# Reading an antibody interface, mutation by mutation

The target, a bacterial cyclic nucleotide-binding domain-containing protein: MRRPDPDFTKYADFFDKKNIKEYKAGEYVFQKGDKGDCMFVVLDGQVEVVAEDRVLSVIEKGYIFGEMALIDSSPRSADVRALSDCTLASIDEYAFRFLVKRMPNFTLDILSVMANRLRSVNASLHLHH

The starting antibody Fv, heavy and light chains: VH: QVQLQQPGAELVKPGASVKLSCKASGYTFEDSAIHWVKQRPGRGLEWIGRIFPFLGFLAYNEKFKSKATLQVDKPSSTAYMQLSSLTSEDSAVYYCARPEPEGDTLRFYWGQGTTLTVSS VL: QAVVTQESALTTSPGETVTLTCRSSTGAVTGSNYANWVQEKPDHLFTGLIGGTSNRAPGVPARFSGSLIGDKAALTITGGQTEDEAIYFCALLFGALRVFGGGTKLTVL

Here is the predicted structure of the unmutated complex.
Amino acid sequence: MRRPDPDFTKYADFFDKKNIKEYKAGEYVFQKGDKGDCMFVVLDGQVEVVAEDRVLSVIEKGYIFGEMALIDSSPRSADVRALSDCTLASIDEYAFRFLVKRMPNFTLDILSVMANRLRSVNASLHLHH
Amino acid sequence: QVQLQQPGAELVKPGASVKLSCKASGYTFEDSAIHWVKQRPGRGLEWIGRIFPFLGFLAYNEKFKSKATLQVDKPSSTAYMQLSSLTSEDSAVYYCARPEPEGDTLRFYWGQGTTLTVSS
Amino acid sequence: QAVVTQESALTTSPGETVTLTCRSSTGAVTGSNYANWVQEKPDHLFTGLIGGTSNRAPGVPARFSGSLIGDKAALTITGGQTEDEAIYFCALLFGALRVFGGGTKLTVL
Repeated sequence: MRRPDPDFTKYADFFDKKNIKEYKAGEYVFQKGDKGDCMFVVLDGQVEVVAEDRVLSVIEKGYIFGEMALIDSSPRSADVRALSDCTLASIDEYAFRFLVKRMPNFTLDILSVMANRLRSVNASLHLHH
Repeated sequence: QVQLQQPGAELVKPGASVKLSCKASGYTFEDSAIHWVKQRPGRGLEWIGRIFPFLGFLAYNEKFKSKATLQVDKPSSTAYMQLSSLTSEDSAVYYCARPEPEGDTLRFYWGQGTTLTVSS
Repeated sequence: QAVVTQESALTTSPGETVTLTCRSSTGAVTGSNYANWVQEKPDHLFTGLIGGTSNRAPGVPARFSGSLIGDKAALTITGGQTEDEAIYFCALLFGALRVFGGGTKLTVL
């Protein structure tokens, strides 16, 4: 009973050439507690989100991570590392604010991701009652 | 109405540089990328790159990144592509095109194209 | 770099259905490739037909439809017309980059 996240590669015109980077499998994109100044779109390959030595999720091609730091200015809440060799586009705070201001569907797509993740957490907690 | 206006022709010498223009009207210039495409007979279409006017964000086809430089002039709503070190291989029709606004691109609006002739 | 492949030429007749395909060298074409279809008529007259795999542009006749069929993007012309004789290009998105196919010359006899 899971809706797919929106595919964010449709925002490709917002991927600047200097903000596309390749990562080798096992390489950290960021670590918990780091200051976050961008979000990421997976263009190829996969990353994994890790907290307390557990893999919480795998983020695949077309999907995003790291958006929470842009939404509420919080430090990175988990480690993210490449699960495979991957290519990521980063969207910095300036571009993010432009998208929120000028592209309302971008905001709805962000909210859809957060709603899906909340539903997933609720499902995993729904073992009693 | 949306229009992308390009000069019809440019004649230039080998080894020179040229700056092709694409004047936009009928929409908010800063909110949509301008893409550039090369057409030679029998070679189909080659995507050169695009620039997002508000942020100056760039992407290039690797084949063209040392050949082409994309720029915008926001006050005049004009995009430019500079081609350097011209050879006969650069003789082609060059188009600017822009996607419709918002994430689900329904179509590109195309300019009429500029015919570039590189000749001694 | 990815290569996008289309049929070089196809022939159809008025009223027939024809399907043009668009294949990627890197694997199956998916919704993440945001396939675009463009029609070129004589004198370099380019018209965008389909964006994002299946979204028909305003003013484009309903006989044009876009889809994914197997591992390829497809443009289907249902009940083709003589004015549909043209060259059709597809373009696929790979990350921040776009790649055009070689184009399909459609002849309507």

Numbering runs sequentially along each chain. The antibody sits across the target's helical stretch T9–F14, the flanking loops, and a helical surface bearing Y94, F98 and R102. All structures and binding effects here are computed, and none has been tested experimentally. The starting design is the first running best.

## Step 1: heavy-chain D31T/L58W/D104F, light-chain Y34T

Heavy-chain D31 forms a salt bridge with target R102, L58 hydrogen-bonds through its backbone to target D16 and K17, and D104 grazes target K10. Light-chain Y34 lies against target D7, T9 and K10. Is predicted binding preserved, improved or reduced?

Result: Greatly reduced. The variant has no reliable modelled placement, so its contacts cannot be read. Losing both a salt bridge and an aromatic surface may be responsible.

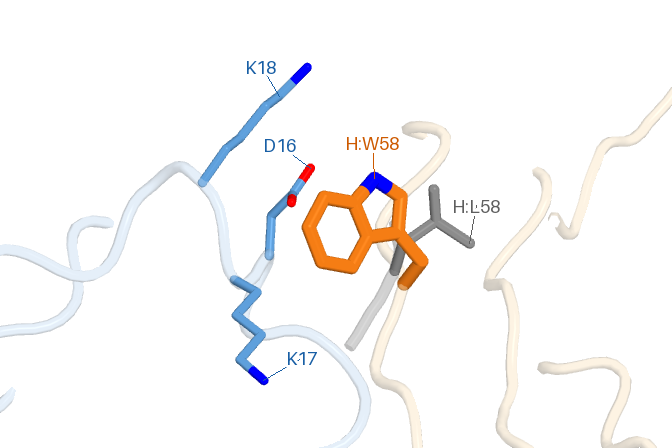
Heavy-chain L58W near target D16, K17 and K18, with the old side chain gray, the new one orange and target residues blue. The close-ups each come from a single predicted structure, whose polar contacts are dashed; the text goes by what most predictions agree on, which may be fewer bonds.

## Step 2: heavy-chain L55K, light-chain G95N/A96M

Heavy-chain L55 rests on target Y94 and A95. Light-chain G95 skims target A12, F15 and L43, while A96 meets F15. Do these mutations improve predicted binding, or are they a liability?

Result: They are a liability. Light-chain N95 meets target L43 and M96 extends to D16, K17 and I20, but heavy-chain K55 loses target A95. A charged side chain probably suits that nonpolar patch poorly.

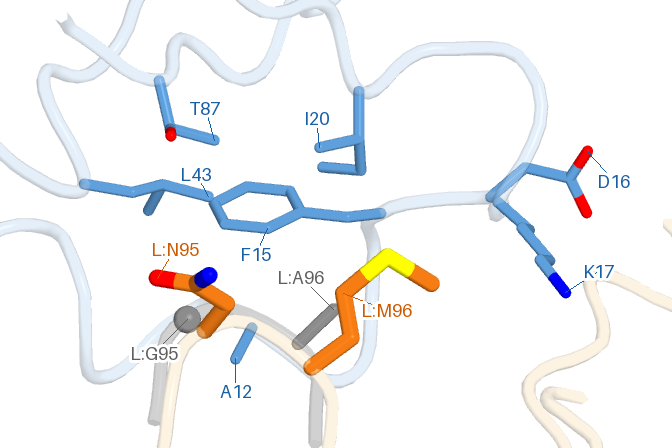
Light-chain G95N/A96M among target A12, F15, I20 and L43.

## Step 3: heavy-chain R50P, light-chain Y34T

Heavy-chain R50 forms a salt bridge with target D13 and hydrogen-bonds to the backbone of A12, D13 and F15. Light-chain Y34 covers target D7, T9 and K10. How would predicted binding shift?

Result: It would likely weaken sharply, with no dependable docking arrangement. Proline cannot supply arginine's charge or hydrogen bonds, though Y34T, shared with step 1, could also be responsible.

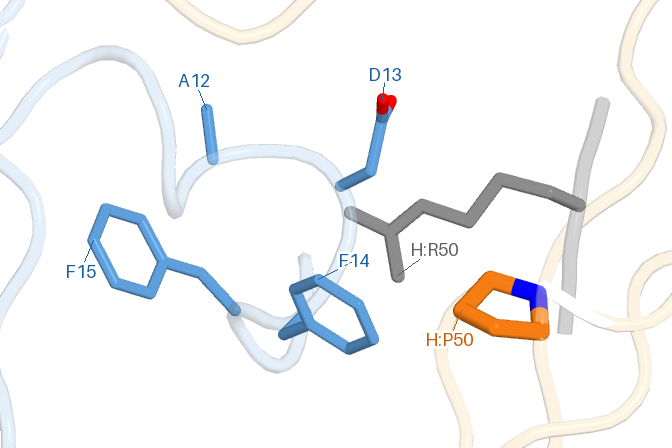
Heavy-chain R50P beside target A12, D13, F14 and F15.

## Step 4: heavy-chain P53A/L55Y/R107I, light-chain G31A

Of these residues, only heavy-chain L55 steadily touches the target, at Y94 and A95. Do the mutations compromise predicted binding?

Result: Yes, severely. The model settles on no convincing complex, leaving no contacts to explain the loss. Replacing proline and glycine might disturb the loops' shapes.

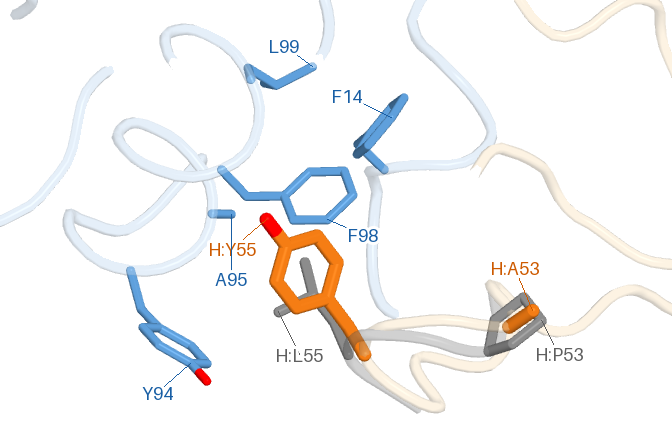
Heavy-chain P53A/L55Y, overlaid on the earlier design's pose, near target Y94, A95 and F98.

## Step 5: heavy-chain P99L, light-chain G95K

Heavy-chain P99 brushes target D13, and light-chain G95 skims target A12, F15 and L43. Which is predicted to bind more strongly, this variant or the running best?

Result: The variant appears stronger and becomes the running best. Heavy-chain L99 meets target D13 and F14. Light-chain K95 reaches the target's strands, forming a salt bridge with E22, hydrogen-bonding to T87 and lying along L43 and D44. A long, positive side chain plausibly suits this acidic patch, although either mutation could supply the gain.

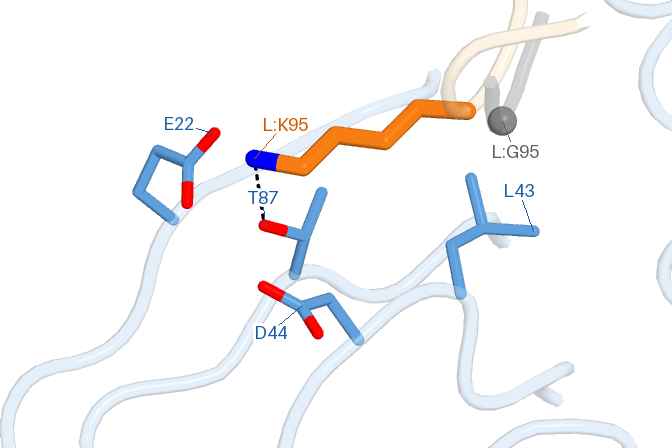
Light-chain G95K with target E22, L43, D44 and T87.

## Step 6: heavy-chain F54I, light-chain S32G

Heavy-chain F54 leans on target F98, and light-chain S32 hydrogen-bonds to target D7. What is the predicted effect on binding?

Result: Unfavourable; binding suffers. Heavy-chain I54 still meets target F98, but light-chain G32 has no hydroxyl to offer target D7. The lost hydrogen bond or the lost aromatic ring may account for the decline.

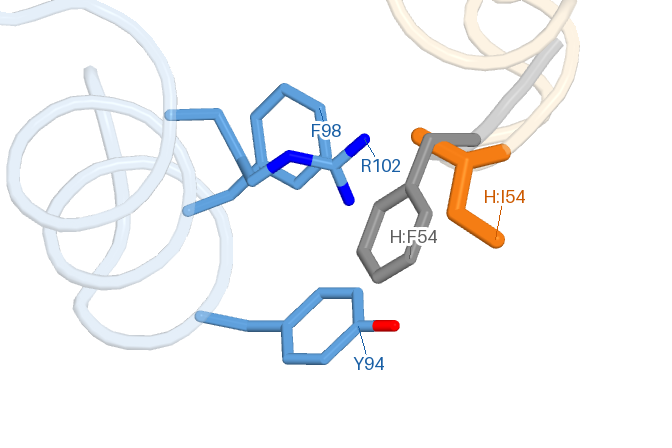
Heavy-chain F54I near target Y94, F98 and R102.

## Step 7: light-chain S32A/R98K

Light-chain S32 hydrogen-bonds to target D7, and R98 forms a salt bridge with target D13. Is predicted binding preserved, improved or reduced?

Result: Reduced. Both links disappear. Alanine lacks the hydroxyl, and lysine, despite keeping the charge, may lack the reach and geometry of arginine.

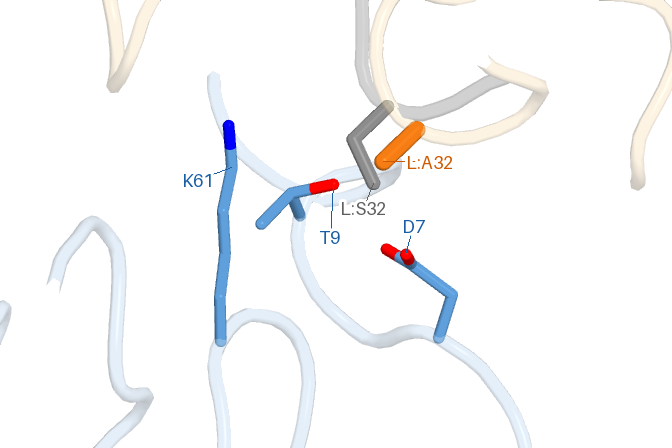
Light-chain S32A near target D7, T9 and K61.

## Step 8: heavy-chain F54Y/L58T/P101L

Heavy-chain F54 touches target F98, L58 pairs backbone to backbone with target K17, and P101 meets target F14. Do these mutations improve predicted binding, or are they a liability?

Result: They improve it, and all three join the running best. Y54 and T58 keep the earlier contacts, while L101 lies against target K10 and Y11. Leucine's fit against the helix is a plausible contributor, but it is not tested alone.

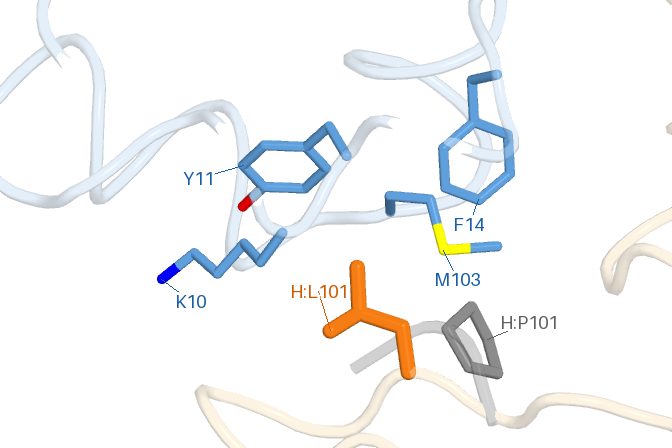
Heavy-chain P101L among target K10, Y11, F14 and M103.

## Step 9: heavy-chain L55I/L106Q, light-chain K95W

Heavy-chain L55 rests on target Y94 and A95, and L106 grazes target K10. Light-chain K95 now pairs with target D44. How would predicted binding shift?

Result: It would likely weaken greatly. Heavy-chain I55 keeps its contacts and Q106 hydrogen-bonds to the backbone of target K10. Light-chain W95 covers the same patch as lysine without a salt bridge, and light-chain R98 loses its bridge to target D13. Charge pairing may matter more here than bulk.

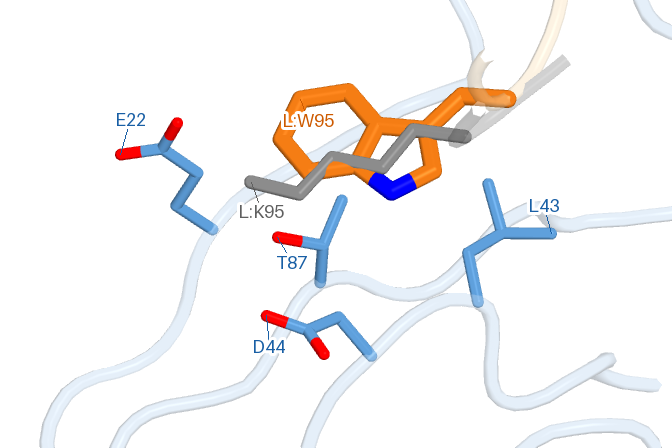
Light-chain K95W with target E22, L43, D44 and T87.

## Step 10: heavy-chain L55F/G56V

Heavy-chain L55 contacts target Y94 and A95, while G56 has no lasting contact. Do the mutations compromise predicted binding?

Result: No, it stays about the same, and the running best is unchanged. F55 adds contact with target F98, and V56 remains uninvolved. The aromatic patch seems to accommodate phenylalanine, without a net gain in this pairing.

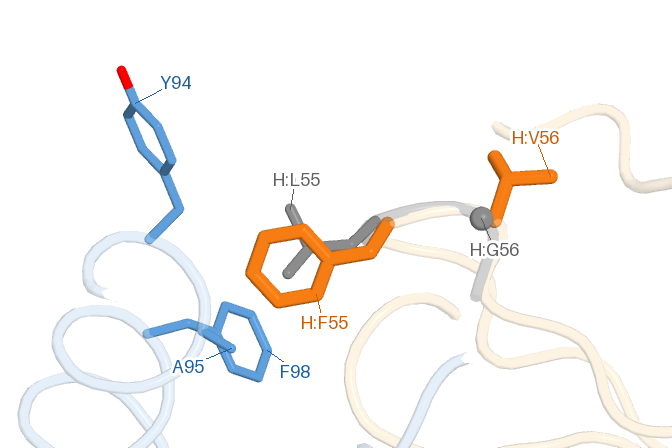
Heavy-chain L55F/G56V beside target Y94, A95 and F98.

## Step 11: heavy-chain D31Y/Y54S/L55I

Heavy-chain D31 pairs with target R102 and touches M103, Y54 meets target F98, and L55 meets target Y94 and A95. Which is predicted to bind more strongly, this variant or the running best?

Result: The running best. Y31 trades the salt bridge for a hydrogen bond to target R102, S54 still touches target F98, and I55 shifts from target A95 toward F14 and F98. Giving up the charge at 31 or the ring at 54 may outweigh the new contacts.

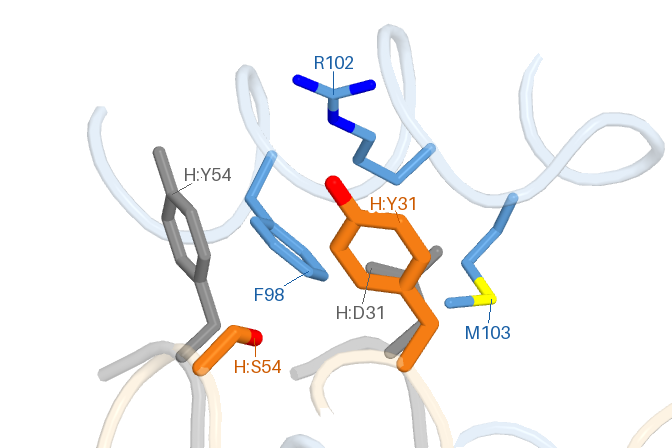
Heavy-chain D31Y/Y54S near target F98, R102 and M103.

## Step 12: heavy-chain G103N, light-chain A96V

Heavy-chain G103 lightly touches target K10 and N105, as light-chain A96 does target A12, F15, I20 and L43. What is the predicted effect on binding?

Result: Neutral; binding is essentially unaltered, and neither mutation is kept. Heavy-chain N103 stays peripheral. Light-chain V96 settles against target F15 and I20, an apparently reasonable hydrophobic match that brings no overall gain here.

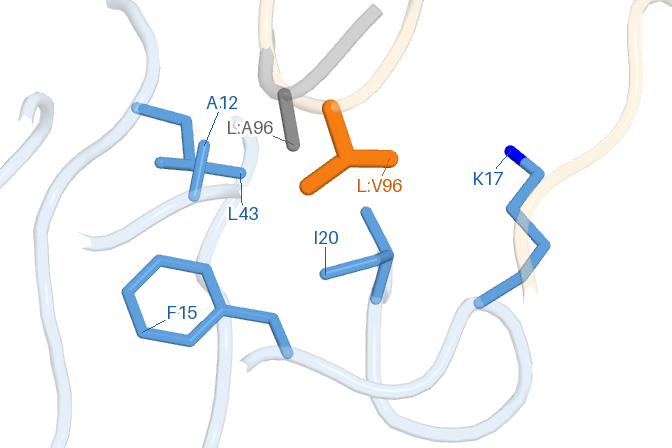
Light-chain A96V among target A12, F15, I20 and L43.

## Step 13: heavy-chain D31T/Y54F/L55Y/L106P

Heavy-chain D31 pairs with target R102, Y54 and L55 cover target F98, Y94 and A95, and L106 grazes target K10. Is predicted binding preserved, improved or reduced?

Result: Greatly reduced. F54 keeps its contact and Y55 gains a hydrogen bond to the backbone of target Y94, but T31 loses the salt bridge and P106 leaves the target. The missing charge or a proline-distorted loop may be the cause, though L55Y also features in step 4's large drop.

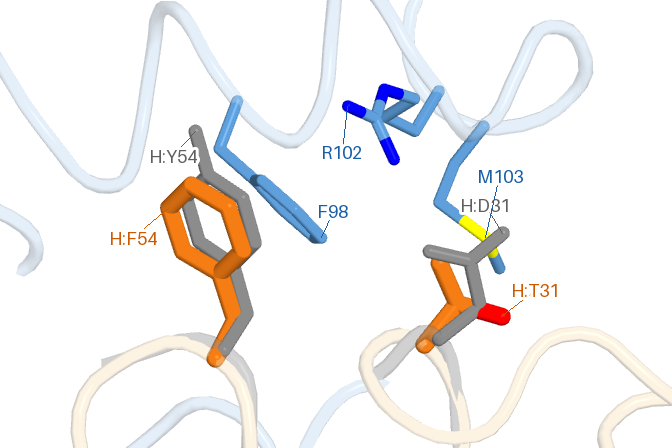
Heavy-chain D31T/Y54F near target F98, R102 and M103.

## Step 14: heavy-chain T58E/L101V, light-chain S32E/Y34E

Heavy-chain T58 bonds to the backbone of target K17, and L101 meets target K10 and Y11. Light-chain S32 and Y34 both hydrogen-bond to target D7. Do these mutations improve predicted binding, or are they a liability?

Result: They are a serious liability. Heavy-chain E58 loses its backbone bond, and V101 shifts to target Y11 and F14. Light-chain E34 bonds to target T9 and K10 instead of D7, while E32 puts a negative charge beside that aspartate, probably causing repulsion.

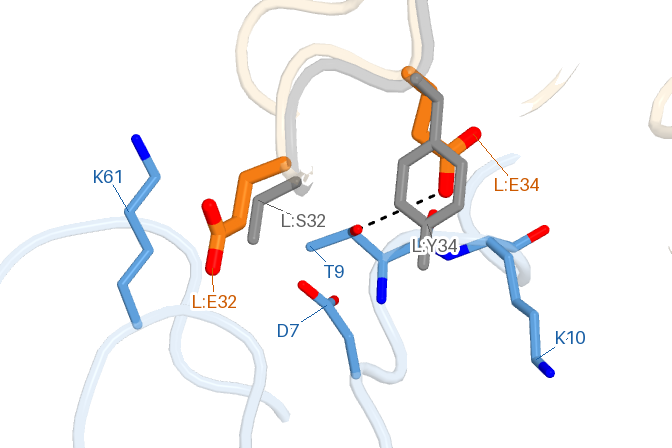
Light-chain S32E/Y34E near target D7, T9, K10 and K61.

## Step 15: heavy-chain F52L/L55F, light-chain F94Y/A96V

Heavy-chain F52 touches target F14 and F98, and L55 touches target Y94 and A95. Light-chain F94 has no stable contact, and A96 skims target A12, F15, I20 and L43. How would predicted binding shift?

Result: It would probably strengthen, and all four mutations are kept. Heavy-chain L52 retains target F14, while F55 extends to target F98. Light-chain V96 fits against target A12, F15 and I20, and Y94 stays off the interface. L55F and A96V each appeared in neutral variants, so the gain may come from the other mutations or from the combination, perhaps with smaller L52 making room for F55.

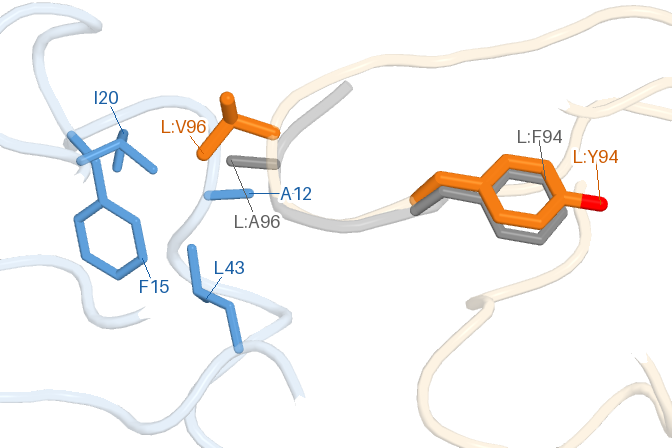
Light-chain F94Y/A96V near target A12, F15, I20 and L43.

## The overall best

The step 15 design carries heavy-chain F52L/F54Y/L55F/L58T/P99L/P101L and light-chain F94Y/G95K/A96V. It is predicted to bind far better than the start, with a confidently modelled interface.

Its sequences: VH: QVQLQQPGAELVKPGASVKLSCKASGYTFEDSAIHWVKQRPGRGLEWIGRILPYFGFTAYNEKFKSKATLQVDKPSSTAYMQLSSLTSEDSAVYYCARLELEGDTLRFYWGQGTTLTVSS VL: QAVVTQESALTTSPGETVTLTCRSSTGAVTGSNYANWVQEKPDHLFTGLIGGTSNRAPGVPARFSGSLIGDKAALTITGGQTEDEAIYFCALLYKVLRVFGGGTKLTVL

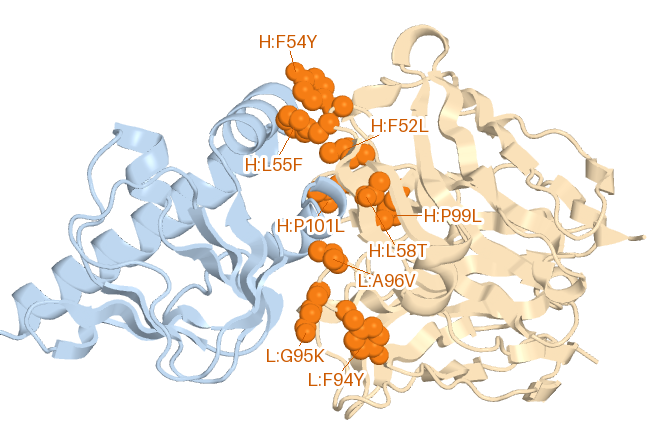
The whole final complex, with the target pale blue, the antibody pale orange and side chains that differ from the start as orange spheres.

## What this target wants

The predictions favor complementary partners for the target's charges. Target D13 takes heavy-chain R50 and H35 plus light-chain R98. Target R102 takes heavy-chain D31, and the target's E22/D44 patch takes light-chain K95. Target D7 suits the hydroxyls of light-chain S32 and Y34.

Nonpolar contacts complete the modelled interface: aromatic heavy-chain Y54 and F55 around target Y94 and F98, heavy-chain L52 and F57 on target F14, heavy-chain L101 along target K10 and Y11, and compact light-chain V96 against target F15 and I20. Heavy-chain T58 holds target D16 and K17 through its backbone.

The predictions disfavor removing those salt bridges or hydroxyls, placing acid beside target D7, and putting lysine, tyrosine or isoleucine at heavy-chain 55. Because every step combines mutations, these preferences are inferences about each position.